Interviewer: The target is a calcium-mediated lectin domain-containing protein from Pleurotus ostreatus: MSAPAPASTESPAPAAANTTPAASPTTGYTVEIKPNFRGAVRATTNSSGFQRATFTLIDKTTNREIASSVFIGHGARSPMTLESNGVPVWKFVGRPETRIVKVFIEHASSPNGKFTPSKLAKPVTIKKEPDDGHNEEYYFSVFLSEDWTDNDYDDGVVTITQWK

The starting minibinder is: DEEEEEEDDEDDEDEDAEFHRELVELAKQFRSSDSDPPDASQFFRVFEMYVERRGGGRSLWELPPEELAELLQAFAQLFLDALRRVRRKR

A model of the two together, with the target as the first chain:
């Protein structure tokens, strides 16, 4: 926990391919994680291309990376799994500081091929606040990705859910 | 405005049809918006319909957060499938 991917600072293209994809404004989004909230990240691919999704948890105040995770996958309706252990979910614990999860998705023609950034649609964000009789507070964020130039945004979906 | 008219076809097979119609309408909104997300409140309303159908009679407020997170991913996959089916009305 104390040494998650330390060499990998926040970057739009980790181990960037030699093609210069100037970080497109639509290839990286952030989700704020509220103090003391914990959560889960899941992803599903719906593409024949190989997918790699990188999530970086950052302390919002210091801009330092706290943790990161990498999901891999390919195929229609296929859950992505963590590269490190094959588990189909990445969980993060509650911490007192406000954090950011940075979302970055890439695709390639082969598992060892050149990965190119995928585009992300602006996320759908949903908040459920406590109200009369319900103390639970949830935030949901849903991202759709696009590998190609036709901008259909149906090649993959990522969800980030946070709760206290 | 081809809404689901007042057909009297509620003969047991169409509760899932109502959900899928709403899901398709949500996908159409996204397709017409050129990569803008659907309206968050409408997305959430359709997600609530999904949860009520899958939660064994429990509401969104009665389910554990980890179960809701799983249901959200499953719903998001159905939405992605709907996007593929209504791909710019082609």
């Amino acid at each position: 926990m104390s040494a998650p991917a330390p060499a990998s600072t926040e970057s739009p293209a980790p181990a960037a391919a030699n093609t210069t994809p100037a970080a497109s404004p639509t290839t990286g989004y952030t989700v704020e994680i509220k103090p003391n909230f914990r959560g889960a990240v899941r992803a599903t691919t719906n593409s024949s291309g190989f997918q790699r999704a990188t999530f970086t948890l950052i302390d919002k105040t210091t801009n330092r990376e706290i943790a990161s995770s990498v999901f891999i996958g390919h195929g229609a309706r296929s859950p992505m799994t963590l590269e490190s252990n094959g588990v189909p979910v990445w969980k993060f614990v509650g911490r007192p500081e406000t954090r950011i999860v940075k979302v970055f998705i890439e695709h390639a023609s082969s598992p060892n091929g050149k990965f190119t950034p995928s585009k992300l649609a602006k996320p759908v964000t949903i908040k459920k606040e406590p109200d009369d009789g319900h103390n639970e507070e949830y935030y949901f964020s849903v991202f759709l990705s696009e590998d190609w130039t036709d901008n259909d945004y149906d090649d993959g979906v990522v969800t980030i859910t946070q709760w206290k | 405005d081809e809404e689901e008219e007042e057909e009297d076809d509620e003969d047991d097979e169409d509760e899932d049809a109502e959900f899928h119609r709403e899901l398709v309408e949500l996908a159409k909104q996204f397709r017409s918006s050129d990569s803008d997300p659907p309206d968050a409140s409408q997305f959430f309303r359709v997600f609530e319909m999904y949860v009520e159908r899958r939660g064994g009679g429990r509401s969104l407020w009665e389910l554990p957060p980890e179960e809701l997170a799983e249901l959200l991913q499953a719903f998001a996959q159905l939405f992605l499938d709907a996007l593929r089916r209504v791909r710019r009305k082609r």

Where do they meet?

Designer: Mainly on the target's strands, where V124, I126, F140, V142 and L144 offer a hydrophobic surface beside polar R42, T44 and T159. An acidic loop carries D152 and D154. The binder's third helix supplies most contacts. Structures and binding changes here all come from prediction, with no laboratory measurement.

Substituted residues are the binder's, and their partners are the target's. Each variant is compared with the reference, the best design so far.

Interviewer: What happens with E48→D and L68→F?

Designer: E48 has no steady partner, and L68 rests on Y138. Predicted affinity is lower. F68 adds F140 and T161, but the binder's L72 loses V142, so the ring may disturb neighbouring packing.

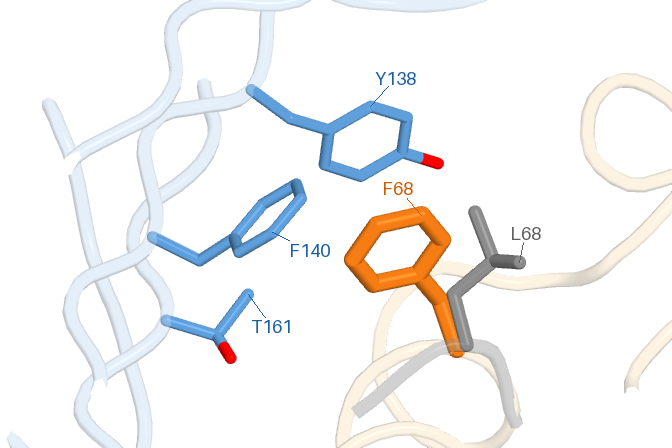
L68→F with target Y138, F140 and T161; in close-ups, old side chains are gray, new ones orange and target residues blue. Throughout, dashed lines are the polar contacts of just the one model drawn; only those that persist from model to model count as bonds in the text.

Interviewer: And A40→G with E66→K?

Designer: The binder's A40 grazes V124, T125 and I126, while E66 pairs with K91 and leans on W163. Predicted affinity is far lower, and no reliable binding arrangement emerges. Lysine could repel K91, and glycine could loosen the second helix.

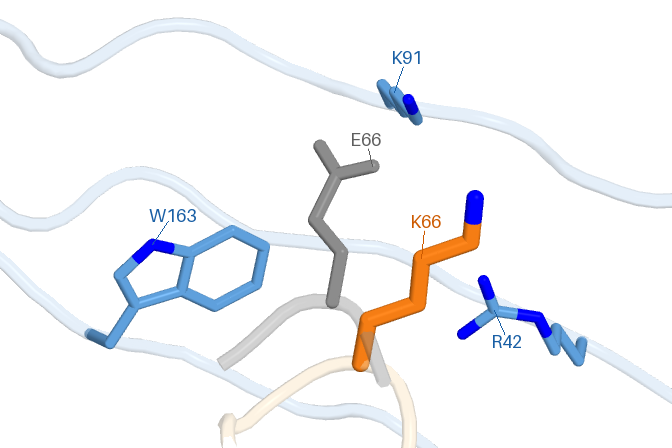
E66→K with target R42, K91 and W163.

Interviewer: What about P38→V and R87→V?

Designer: P38 sits against V124, and R87 has no lasting contact. The pair is predicted to impair binding. V38 still meets V124, so the contacts leave this unexplained.

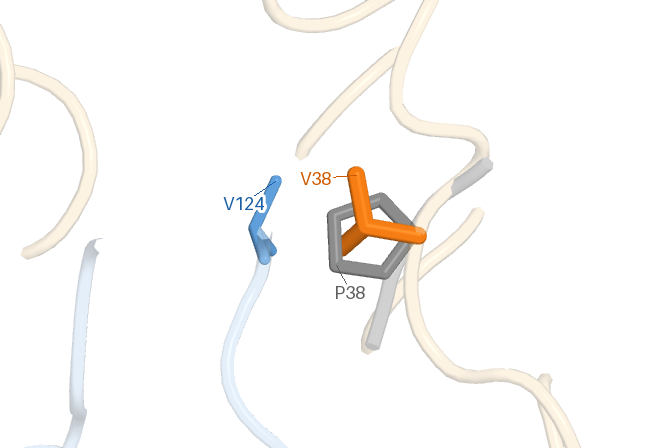
P38→V with target V124.

Interviewer: How do L60→K and E70→D fare?

Designer: L60 brushes K128, and E70 forms a salt bridge with R42. Both changes together are predicted to be tolerated. The shorter D70 keeps that bridge and K60 skims Y138, though the binder's F79 loses L144.

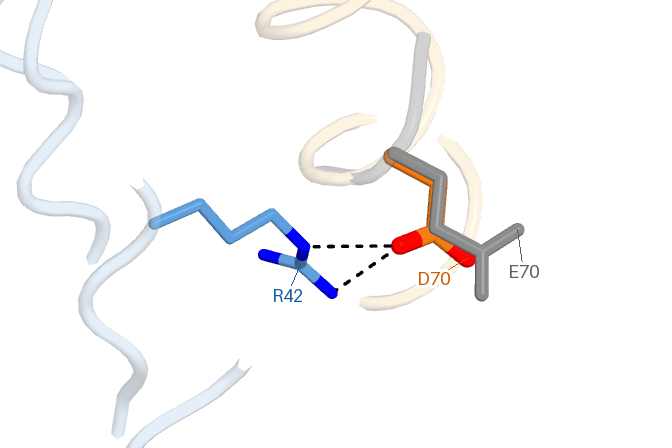
E70→D with target R42.

Interviewer: Take L72→I with A76→R.

Designer: Both are in the third helix, L72 against F140, V142 and T159, and A76 against V157. This is predicted to be severely damaging, leaving the binder's placement uncertain. Arginine may be too large for alanine's space, although isoleucine could contribute.

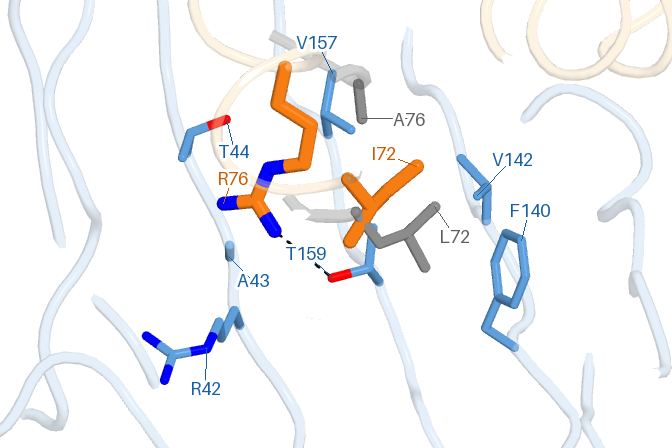
A76→R and L72→I with target R42, T44, F140, V142, V157 and T159.

Interviewer: What of R31→K and A69→E?

Designer: R31, in the first helix, hydrogen-bonds to the D152 backbone and pairs with D154. A69 touches T161. Predicted affinity is lower. E69 gains a salt bridge to R42, but K31 only grazes D152. Lysine keeps the charge yet perhaps lacks arginine's reach and hydrogen-bonding geometry.

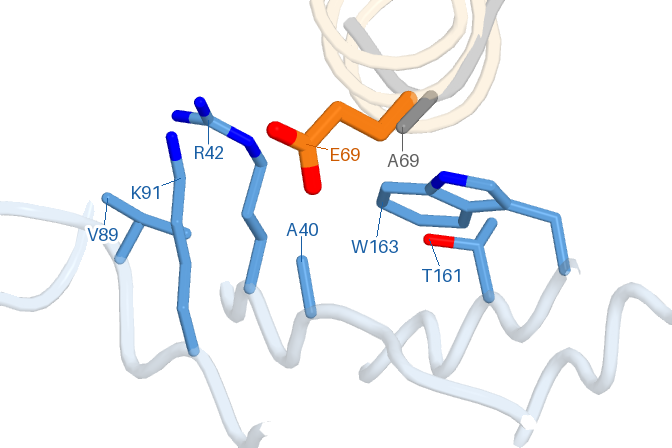
A69→E with target R42, K91, T161 and W163.

Interviewer: Suppose we have F47→E and Q73→Y?

Designer: F47 lies on F140. Q73 contacts R42 and A43 and hydrogen-bonds to T44, T159 and the backbone of V157 and T159. The variant is predicted to impair binding greatly, with no dependable complex. A charge on the hydrophobic surface or a bulky ring among those bonds could each be responsible.

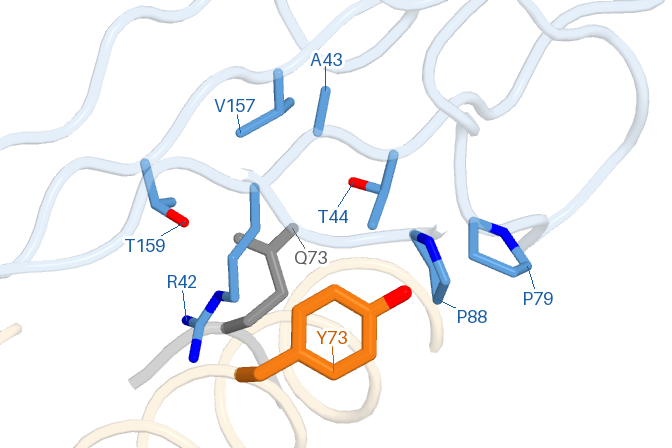
Q73→Y with target R42, A43, T44, V157 and T159.

Interviewer: And L72→I alongside E48→K?

Designer: L72 meets F140, V142 and T159, while E48 has no regular partner. Predicted affinity is lower. I72 retains all three contacts, so the cause is unclear, though isoleucine favors helices less than leucine. The milder loss suggests that A76→R mattered in the earlier pairing.

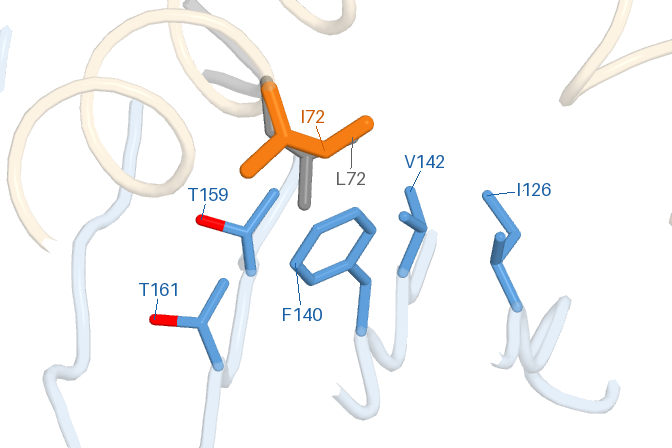
L72→I with target I126, F140, V142, T159 and T161.

Interviewer: What do F30→W and F44→L do?

Designer: F30 nestles against A121, L144 and Y153, and F44 against I126 and K128. They are predicted to be damaging together. W30 trades A121 and Y153 for V124, and L44 loses K128. Phenylalanine's shape may fit better at either position.

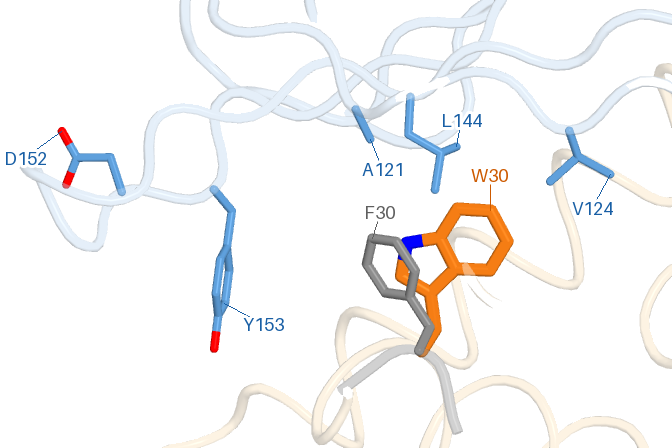
F30→W with target A121, V124, L144 and Y153.

Interviewer: How about A69→K and R87→M?

Designer: A69 contacts T161, and R87 has no stable partner. Predicted affinity is much lower, without a trustworthy binding mode. Lysine near R42 may be repelled. Still, both variants changing position 69 lose ground, as do both changing 87, so neither position can be singled out.

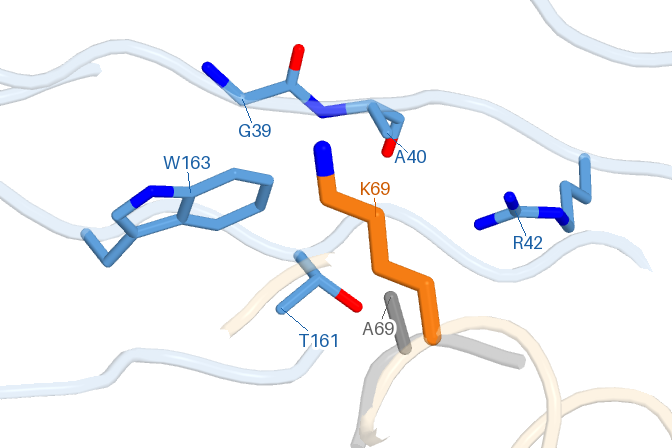
A69→K, laid onto the reference's pose, with target R42, T161 and W163.

Interviewer: Consider S35→G with L72→F.

Designer: S35 just reaches K122 from a loop, and L72 lies on F140, V142 and T159. Predicted affinity is about unchanged. F72 keeps those partners and adds S141, while the binder's A76 loses V157. There seems to be room for a ring, without evident benefit.

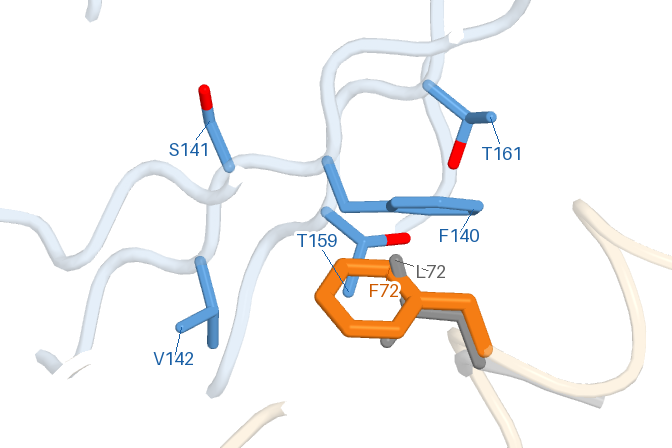
L72→F with target F140, S141, V142 and T159.

Interviewer: What about P37→V and R84→L?

Designer: P37 covers K122, P123 and V124. R84 forms salt bridges with D154 and D155 and hydrogen-bonds to the N46 and D154 backbone. Predicted affinity is far lower. V37 loses P123, and L84 merely touches D154. The binder's R87 picks up a bridge to D154, but that probably cannot replace the lost polar network.

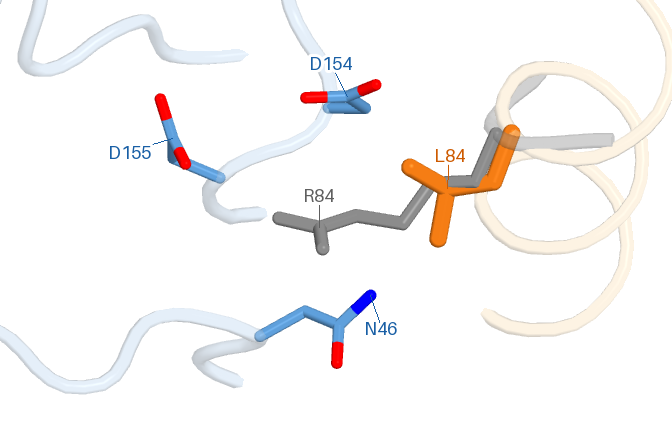
R84→L with target N46, D154 and D155.

Interviewer: And W61→S with Q73→H?

Designer: W61, in a loop, rests on K128 and H134, while Q73 hydrogen-bonds around T44, V157 and T159. This is predicted to improve binding, and the variant becomes the reference. S61 hydrogen-bonds to D131. H73 keeps the T44 and T159 side-chain bonds but drops the backbone ones. Elsewhere, binder L60, Q77 and L83 engage K128, T44 and L144 respectively, while A76 and F79 lose contacts. The binder may settle better, though neither substitution is tested alone.

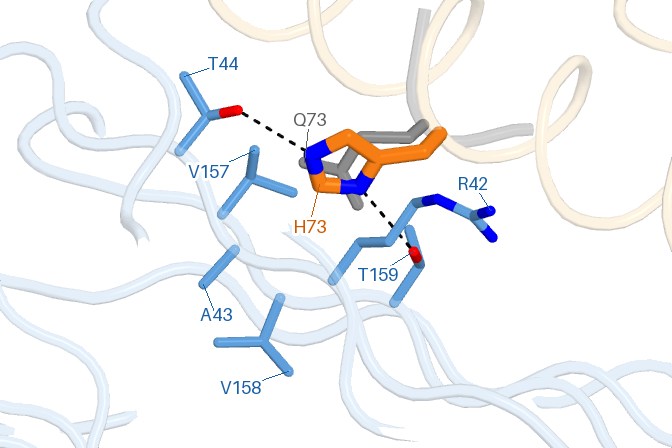
Q73→H with target R42, A43, T44, V157 and T159.

Interviewer: From there, what do E70→A and Q77→N do?

Designer: E70 pairs with R42, and Q77 hydrogen-bonds to T44. Predicted affinity is higher, so both are carried into a new reference. A70 gives up the salt bridge, while N77 keeps T44 and touches the target's R77. Binder H73 gains V157, F79 regains L144 and R87 pairs with D150, although F47 loses F140. Shorter side chains may let the third helix seat better.

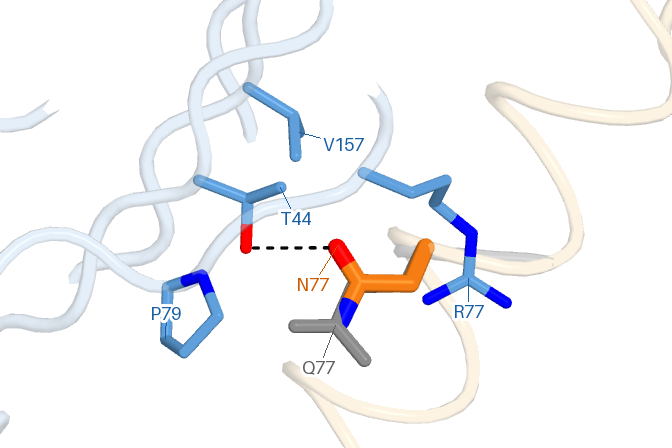
Q77→N with target T44, R77, P79 and V157.

Interviewer: What happens with F44→M and L72→F?

Designer: F44 now spans I126, K128 and F140, and L72 still meets F140, V142 and T159. The pair is predicted to be tolerated, and the reference stays. M44 loses F140, which the binder's F47 recovers, and F72 again adds S141. The hydrophobic side chains appear able to share out this surface.

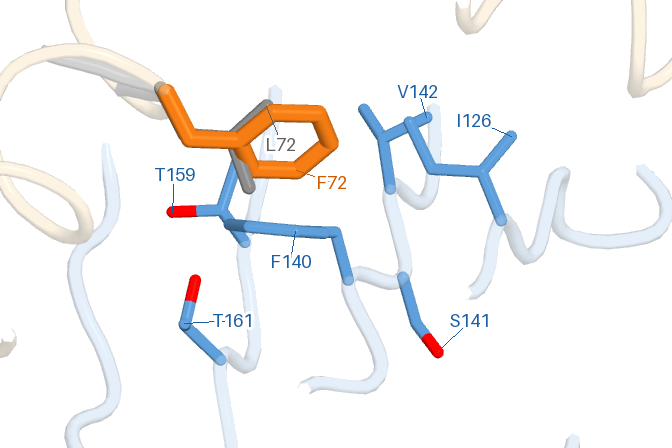
L72→F with target I126, F140, S141, V142 and T159.

Interviewer: And P38→Y with L83→F?

Designer: P38 touches V124, and L83 touches L144. These are predicted to impair binding. F83 adds Y153, but the binder's F30 loses it. Y38 hardly reaches V124, and binder P37 loses P123 and V124. The rings may displace existing packing, and since valine at 38 also accompanied a loss, proline may help shape this loop.

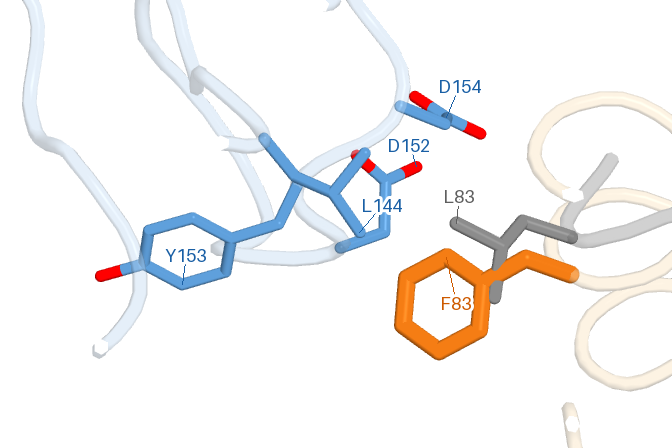
L83→F with target L144, D152, Y153 and D154.

Interviewer: How does F44→M fare with N77→L?

Designer: F44 contacts I126, K128 and F140, while N77 hydrogen-bonds to T44 and touches the target's R77. Predicted affinity is essentially the same. M44 keeps all three partners. L77 lies against T44 and V157, so nonpolar packing may offset the missing hydrogen bond.

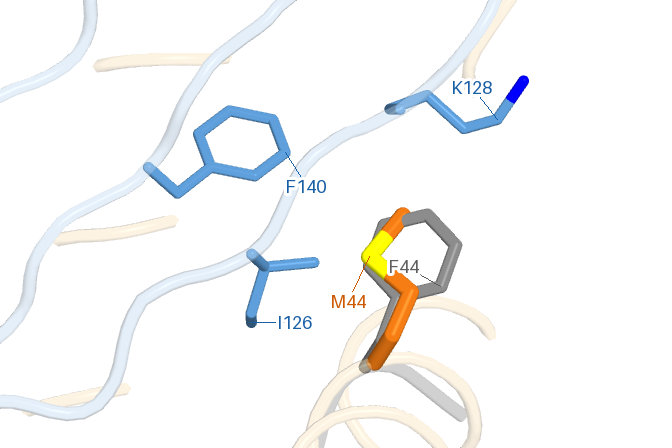
F44→M with target I126, K128 and F140.

Interviewer: Which design is best overall?

Designer: The one carrying W61→S, E70→A, Q73→H and Q77→N. Its modelled interface is confident, and its predicted affinity is far higher than the starting design's. Its sequence is: DEEEEEEDDEDDEDEDAEFHRELVELAKQFRSSDSDPPDASQFFRVFEMYVERRGGGRSLSELPPEELAALLHAFANLFLDALRRVRRKR

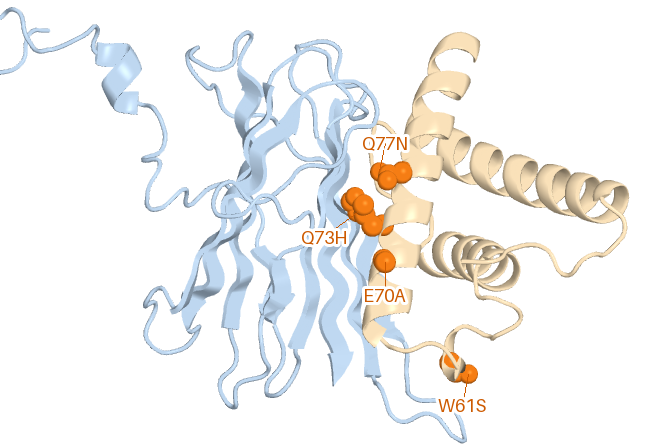
The final complex, with the target pale blue, the binder pale orange and side chains differing from the start as orange spheres.

Interviewer: So what does this target want from a binder?

Designer: The predictions favor hydrophobic cover over the strands, from binder F30, F43, F44 and L72, with P37 and P38 against V124. Methionine is accommodated at 44 and phenylalanine at 72. They also favor arginines at 31 and 84 facing the acidic loop, joined by R87, and glutamate at 66 opposite K91. H73 hydrogen-bonds to T44 and T159 in the best design, alongside compact S61, A70 and N77. The salt bridge to R42 appears dispensable.

They disfavor lysine at 66 or 69, long side chains at 69 or 76, charge at 47, and larger rings at 30, 38, 68, 73 or 83. Because every variant combines two substitutions, each of these preferences remains an inference.